The target was a Pseudomonas protein of the MGMT family, a group best known for its role in repairing alkylated DNA. The site lay along the face of one helix and extended onto two nearby loop regions, one in the middle of the chain and one near its C-terminus.

Target sequence: MTEHPTACDDPPHPSPAEIRRTALYLTLHQVPQGKVVSYGELAAMAGLGRAARWVGRLLSQLPHDTTLPWHRVLGAGGRISLPAGTASGDEQRARLRAEGVTVSNNRVDIRRHGWRPIEHSG

The binder was a 119-residue nanobody, numbered here sequentially along its chain and not by an antibody scheme.

Starting nanobody: QVQLQESGGGLVQSGGSLRLSCAASRNISSLDAVGWYRQAPGNQRELVASITNRGTTLYVDSVKGRFTISRDIAENTVYLQMNSLNPEDTAVYYCKGLRLSRGRIDTYWGKGTQVTVSS

Predicted complex (target, then binder):
Amino acid sequence: MTEHPTACDDPPHPSPAEIRRTALYLTLHQVPQGKVVSYGELAAMAGLGRAARWVGRLLSQLPHDTTLPWHRVLGAGGRISLPAGTASGDEQRARLRAEGVTVSNNRVDIRRHGWRPIEHSG
Amino acid sequence: QVQLQESGGGLVQSGGSLRLSCAASRNISSLDAVGWYRQAPGNQRELVASITNRGTTLYVDSVKGRFTISRDIAENTVYLQMNSLNPEDTAVYYCKGLRLSRGRIDTYWGKGTQVTVSS
Repeated sequence: MTEHPTACDDPPHPSPAEIRRTALYLTLHQVPQGKVVSYGELAAMAGLGRAARWVGRLLSQLPHDTTLPWHRVLGAGGRISLPAGTASGDEQRARLRAEGVTVSNNRVDIRRHGWRPIEHSG
Repeated sequence: QVQLQESGGGLVQSGGSLRLSCAASRNISSLDAVGWYRQAPGNQRELVASITNRGTTLYVDSVKGRFTISRDIAENTVYLQMNSLNPEDTAVYYCKGLRLSRGRIDTYWGKGTQVTVSS
């Protein structure tokens, strides 16, 4: 039988929180350069339901030297919630601009830069 | 270190099908996700599809409805079924394994397999 087995051959049981964090970070890793997603979209793609506030918390737990593209995650409507003039807010804007993403009036045009892959559960 | 080896590439006519295989040297369940990427000459390597160790899949718009990613744990292999191929699908296809630990992602690339779609 070639169906996906349950996790009986996986490492020791991760907690539900570890499962959710892993799903989120793996999904975030896949957001391509020059594209953006909202906190809510990322949560939905990661199978977390309506968990936008949880996404913010999980992103805040990333180490300083992460290669995960946290800068590509925005608020609803393409809003950058990290204020201009803060270290993180300025870094986010700089990274987006370096990827060719236009940032104007604290927003990104999600029609132009939004990423919307098809999500399946196996 | 996990080693990944792709196979199943080749020359196929437009409208045809191919199935790519990504075989892992170690238990593939130790990877949190496996993805297929492709690179045409002069272009950046881009995501095509991915599957997590929980079975969640993602596909990019250009392949949705035509490509299917799947995993066979017993065979230590991830597959990419590619249907309705067109010349724009011509590329080297790479398998990429991901392991997540404490917010770091370790990545493991295969060597690639050529897919050529003739018109």

At the outset, the nanobody's CDR3 lay against Thr22, Tyr25, Leu26 and His29 of the target helix and reached the target's Leu68. CDR2 met the same helix at Ile19 and Gln30, then ran alongside the target's tail from Pro117 onward. All structures and changes in binding described here were computed, and none was checked by measurement.

## Candidate 1: CDR2 beside the tail

Predicted affinity after G55N/T57L stood about level with that of the starting design. Gly55 and Thr57 had made backbone hydrogen bonds to the target's Gly122 and His120. Asn55 found no lasting partner, while Leu57 simply rested against His120. Either those bonds were worth little or the new packing made up for them. Neither replacement was kept.

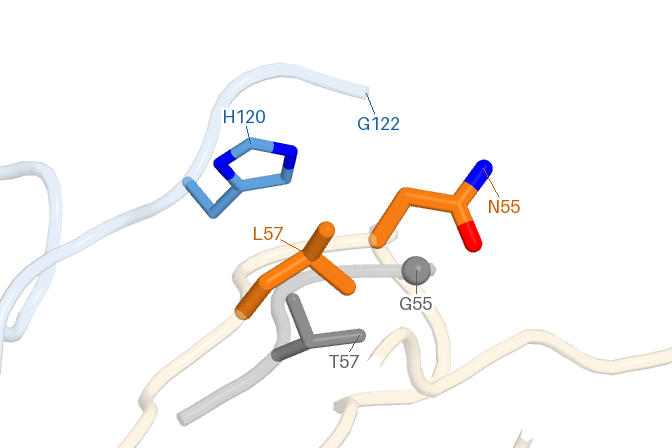
G55N/T57L beside the target's His120 and Gly122, with old side chains in gray, new ones in orange and target residues in blue. The close-ups each come from a single predicted structure, whose polar contacts are dashed; the text follows the consensus of the predictions, so the two can differ.

## Candidate 2: a ring at position 105

With the starting design as the baseline, I105F left computed affinity essentially unchanged. In CDR3, Ile105 had touched the target's His29 and Leu68, and the broader phenylalanine added Tyr25 and Leu26. There was evidently room for a ring, but wider contact alone brought no clear gain, so isoleucine stayed.

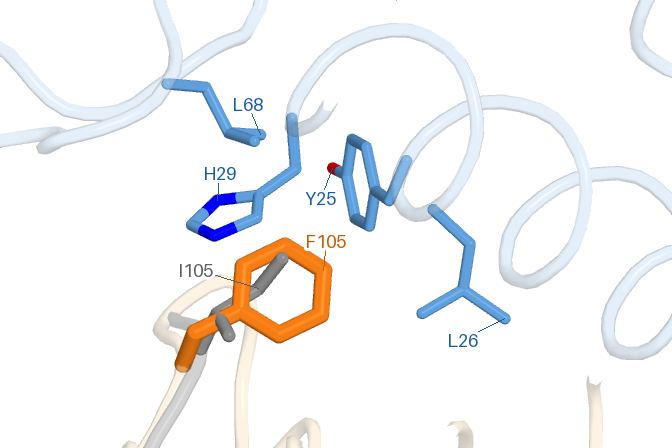
I105F among the target's Tyr25, Leu26, His29 and Leu68.

## Candidate 3: aromatics in two loops

Here L58F/R102Y sharply lowered predicted binding. Leu58 in CDR2 had sat against the target's Gln30, Pro117 and Glu119, whereas Arg102 in CDR3 only grazed Pro63. The variant could not be placed reliably on the target. A rigid ring may have fitted poorly between helix and tail, though the two replacements could not be judged separately. Both were dropped.

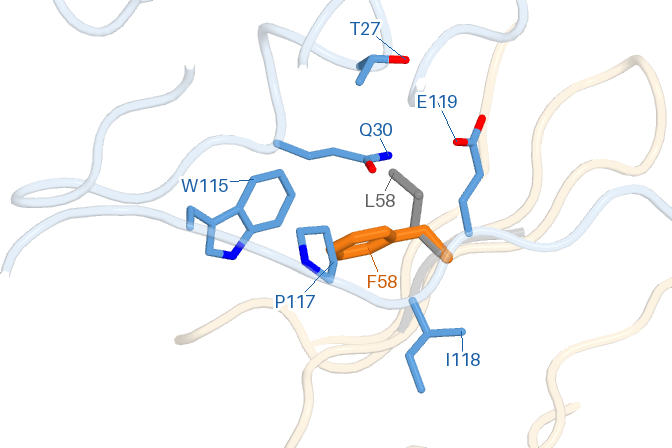
L58F laid onto the earlier design's pose, near the target's Gln30, Trp115, Pro117 and Glu119.

## Candidate 4: an amide at position 58

When introduced into this binder, L58N severely impaired modelled binding. No dependable pose emerged, and this time a single replacement was responsible. Asparagine is close to leucine in size but polar, which suggested that the spot beside the target's Pro117 needed a nonpolar side chain. Leu58 was retained.

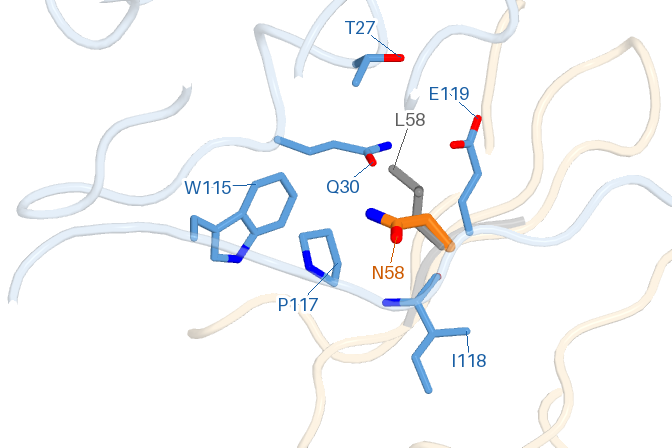
L58N laid onto the earlier design's pose, with the target's Gln30, Trp115, Pro117 and Glu119.

## Candidate 5: aliphatic side chains in CDR3

Predicted affinity after G103L/I105V fell below that of the starting design. Gly103 had only brushed the target, around Tyr25, Pro63 and Thr66, and Ile105 had leaned on His29 and Leu68. The variant's position was uncertain. Leucine may have crowded the loop or cost it glycine's flexibility, or valine may have been too short. The pair was set aside.

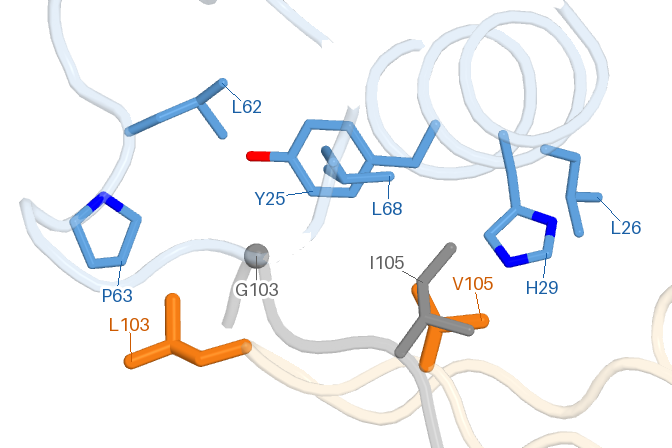
G103L/I105V near the target's Tyr25, His29, Pro63 and Leu68.

## Candidate 6: an acid and a ring in CDR3

Against the starting design, G103D/I105F raised predicted affinity. Unlike the lightly touching glycine, Asp103 packed against the target's Pro63 and hydrogen-bonded to Thr66, whose hydroxyl is a natural partner for a carboxylate. Phe105 again covered the target's Tyr25, Leu26, His29 and Leu68, and the binder's Arg104 gained a hydrogen bond to the backbone of the target's Asp65.

Since I105F alone had been neutral, the aspartate probably made the difference, although it may have needed the ring beside it. This candidate became the working design.

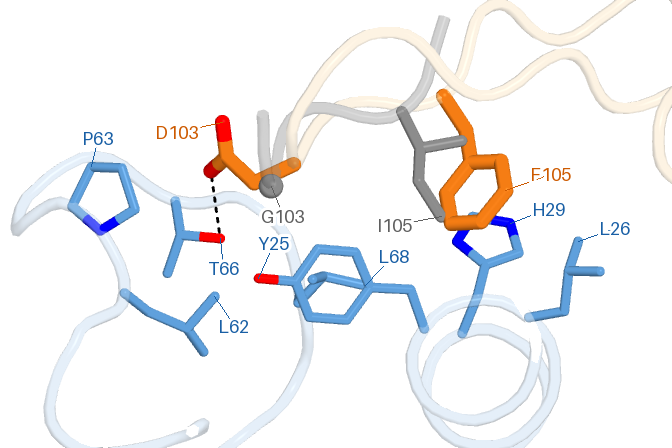
G103D/I105F with the target's Tyr25, Leu26, His29, Pro63, Thr66 and Leu68.

## Candidate 7: polar neighbors in CDR2

Here T57Q/L58T greatly reduced computed binding. In the working design, Thr57 hydrogen-bonded to the backbone of the target's His120 and Leu58 lay against Glu119. The variant yielded no trustworthy complex. Position 57 had accepted a change in candidate 1, so losing the leucine was the likelier cause. Neither replacement was adopted.

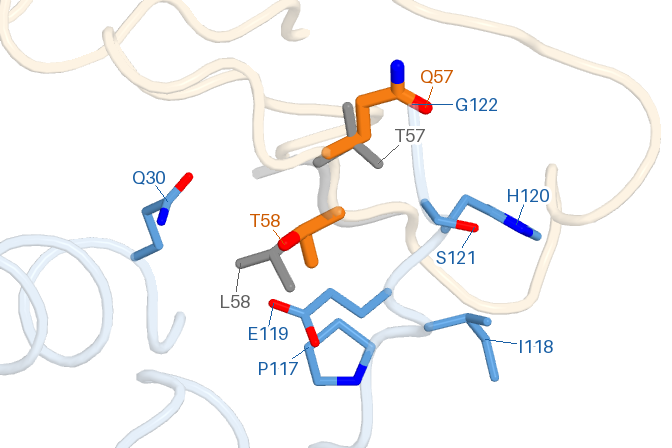
T57Q/L58T laid onto the earlier design's pose, beside the target's Gln30 and its tail from Pro117 to Gly122.

## Candidate 8: exchanging two aromatics

Introduced into the working design, Y59R/F105N badly impaired predicted binding. Tyr59 in CDR2 had paired backbones with the target's Ile118 and packed on His120, while Phe105 had bridged the target helix and Leu68. Flexible, charged arginine and small, polar asparagine were plausibly poor substitutes for flat rings. With no reliable pose, the loss could not be divided between them, and both were discarded.

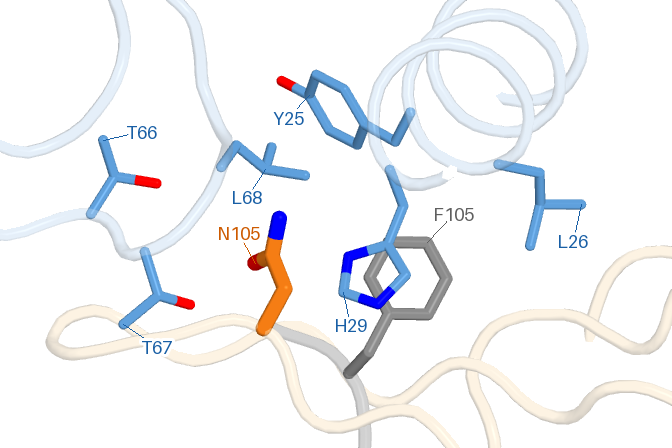
F105N near the target's Tyr25, Leu26, His29 and Leu68.

## Candidate 9: two tyrosines in CDR3

Computed affinity after L100Y/F105Y stood far below that of the working design. Leu100 had rested on the target's Thr22 and Tyr25, and Phe105 on the adjoining patch from Tyr25 to Leu68. The model could not settle on a placement. Extra bulk at 100 or a poorly accommodated hydroxyl at 105 might have been responsible. The working design was unchanged.

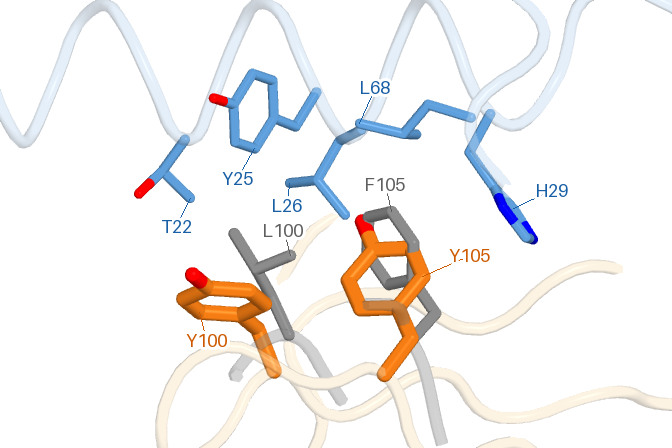
L100Y/F105Y laid onto the earlier design's pose, against the target's Thr22, Tyr25, Leu26, His29 and Leu68.

## Candidate 10: moving the charges

With the working design as the baseline, S50D/D103K lowered predicted affinity substantially. In CDR2, Ser50 had hydrogen-bonded to the target's Gln30, and Asp50 bonded to both Gln30 and His29. Lys103, however, lost the bond to the target's Thr66 and scarcely reached Pro63.

The whole binder shifted. Its Leu58 moved from the target's Glu119 to Gln30, and its Tyr59 let go of Ile118 and His120. One added hydrogen bond apparently could not offset losses at both edges of the site, and the pair was not kept.

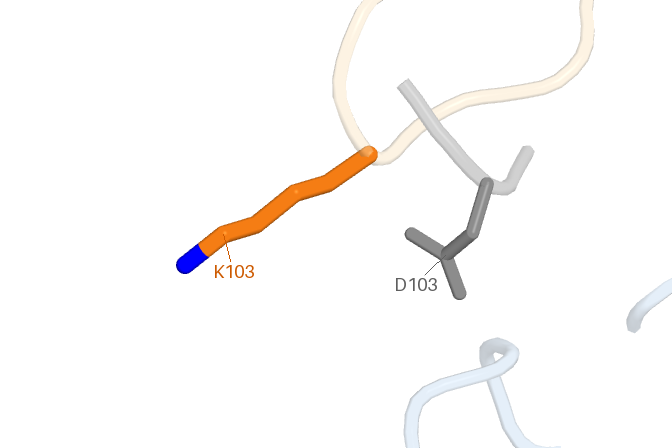
D103K with the old binder laid onto the new pose, where no target residue is close enough to be drawn.

## Candidate 11: smaller side chains in CDR3

Here D103G/F105V lowered modelled binding. Gly103 still hydrogen-bonded to the target's Thr66, through its backbone, but no longer packed on Pro63. Val105 kept only Leu68 of the ring's former partners. The binder's Leu100 picked up the target's Leu26, but its Arg104 lost Asp65 and its Leu58 lost Glu119. Reduced coverage of the target probably explained the decline, and Asp103 and Phe105 stayed.

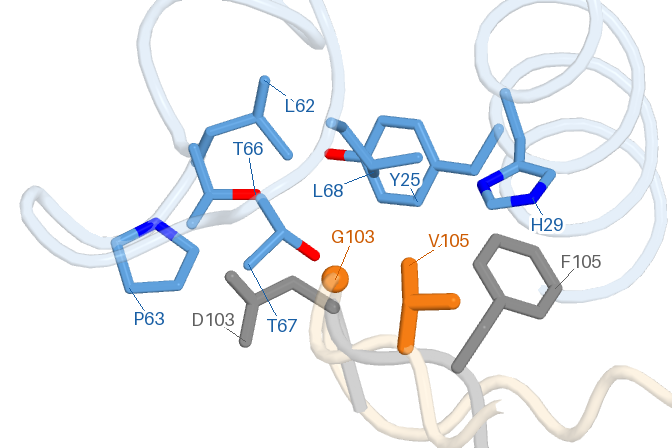
D103G/F105V near the target's Tyr25, His29, Pro63, Thr66 and Leu68.

## Candidate 12: positions 58 and 59

When introduced into this binder, L58D/Y59F strongly impaired predicted binding, leaving no convincing pose. Phenylalanine should have been able to preserve Tyr59's backbone bond to the target's Ile118 and its ring contact with His120. Asp58 was the more suspect change, since it put a negative charge where leucine had touched the target's acidic Glu119. Both were left behind.

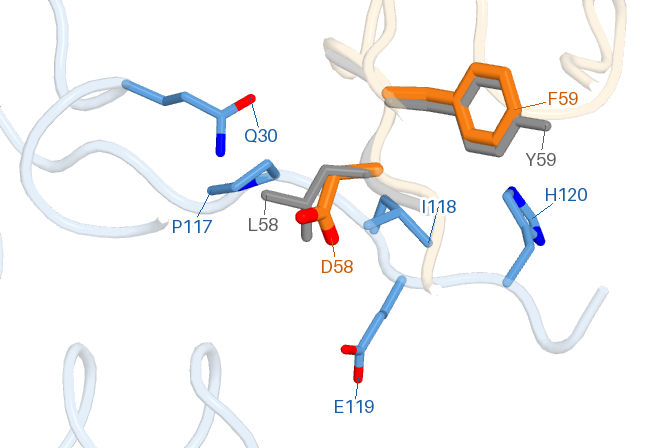
L58D/Y59F laid onto the earlier design's pose, beside the target's Gln30, Pro117, Ile118, Glu119 and His120.

## Candidate 13: a charge reversal at position 96

Predicted affinity after K96E stood below that of the working design. At the base of CDR3, lysine and glutamate both hydrogen-bonded to the target's His29, so that contact did not explain the drop. Farther away, the binder's Leu58 traded the target's Glu119 for Trp115, and its Arg104 lost the bond to Asp65. The reversed charge may have subtly reseated the binder. Lys96 remained.

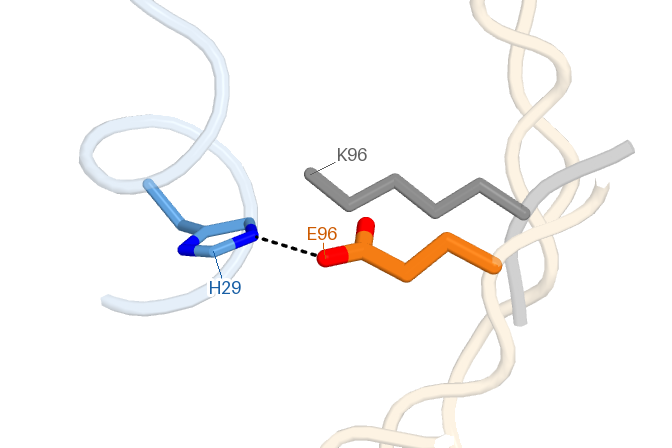
K96E next to the target's His29.

## Candidate 14: two rings in CDR2

Relative to the working design, R54Y/Y59H raised computed affinity. Arg54 had by then no consistent target contact, whereas Tyr54 lay against the target's Pro14 and Ile19, nonpolar surfaces well suited to a ring. His59 preserved tyrosine's backbone bond to the target's Ile118 and its packing on His120. The binder's Leu58 exchanged the target's Glu119 for Met45, and its Asp32 came off Leu26.

The new packing at 54 was the most visible explanation, but neither replacement was tried alone. Both entered the working design.

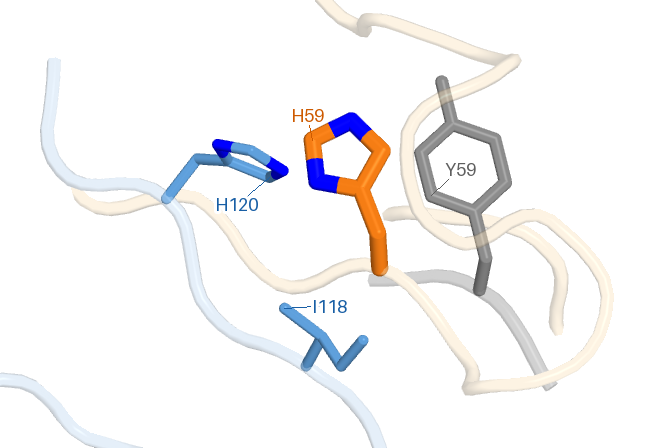
Y59H beside the target's Ile118 and His120.

## Candidate 15: glycine at position 58

Here L58G lowered predicted binding drastically. Leu58 had been nestled against the target's Met45 and Pro117, and without its side chain the binder had no well-defined placement. Glycine presumably left a gap between these nonpolar residues and may also have loosened CDR2. The leucine stayed.

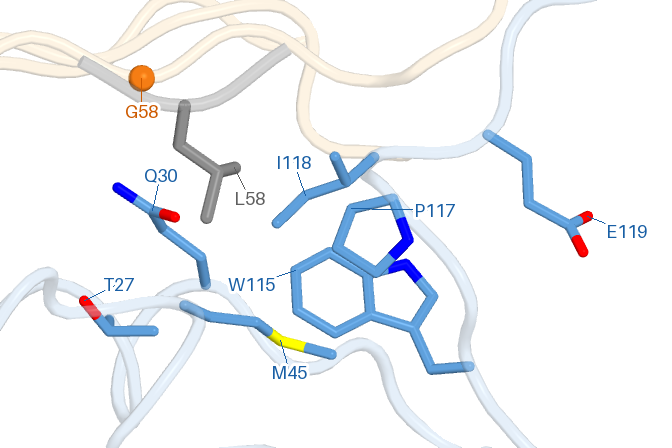
L58G near the target's Gln30, Met45, Trp115 and Pro117.

## Candidate 16: methionine at position 98

Introduced into the working design, L98M improved predicted binding. In CDR3, Leu98 had been touching the target's His29, whereas Met98 packed on Leu26. The longer, unbranched side chain may have fitted that hydrophobic spot more comfortably. The gain came even though the binder's His59 lost its packing against the target's His120, and the replacement was kept.

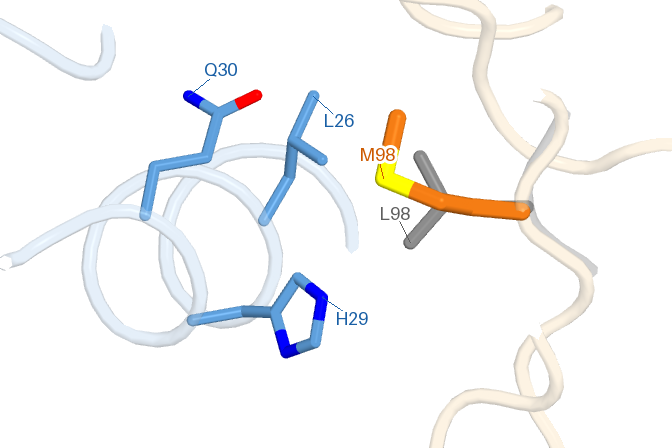
L98M among the target's Leu26, His29 and Gln30.

## The resulting design

The best design overall was candidate 16, which carried R54Y/Y59H/L98M/G103D/I105F. It was predicted to bind far better than the starting nanobody, and its interface was modelled with confidence.

Final nanobody: QVQLQESGGGLVQSGGSLRLSCAASRNISSLDAVGWYRQAPGNQRELVASITNYGTTLHVDSVKGRFTISRDIAENTVYLQMNSLNPEDTAVYYCKGMRLSRDRFDTYWGKGTQVTVSS

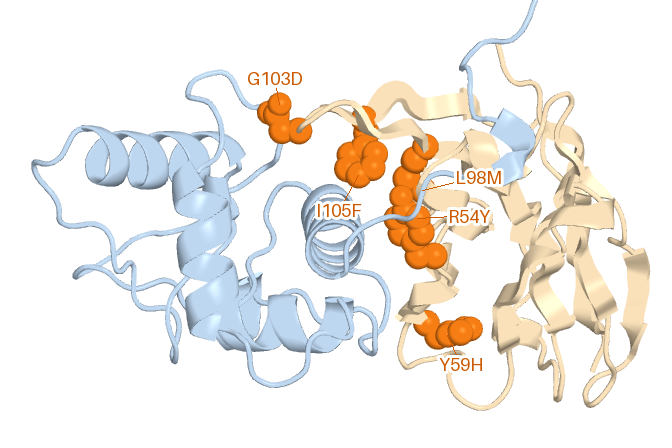
The whole final complex, with the target in pale blue, the binder in pale orange and the side chains that differ from the start as orange spheres.

## What the target wanted from a binder

Along the target helix, the predictions favored a nonpolar covering: the binder's Ala33 and Met98 on Leu26, Leu100 on Thr22 and Tyr25, and Phe105 reaching across to Leu68. The binder's Ser50 and Lys96 supplied hydrogen bonds to the target's Gln30 and His29. At the edges, the favored designs had a short acidic side chain at 103 for the target's Thr66 and Pro63, and an aromatic ring at 54 for Pro14 and Ile19, though each arrived with a second replacement.

The clearest preference was for leucine at binder position 58, finally seated against the target's Met45 and Pro117. Asparagine and glycine each caused large predicted losses alone, as did pairs containing phenylalanine, threonine or aspartate there. A medium-sized aliphatic side chain therefore looked the safest choice.

The predictions also argued against an acid at 96 and, less directly because they came in pairs, against leucine or lysine at 103, tyrosine at 100, and small or polar side chains at 105. Contacts with the tip of the target's tail appeared more negotiable than a snug fit against its helix and Pro117.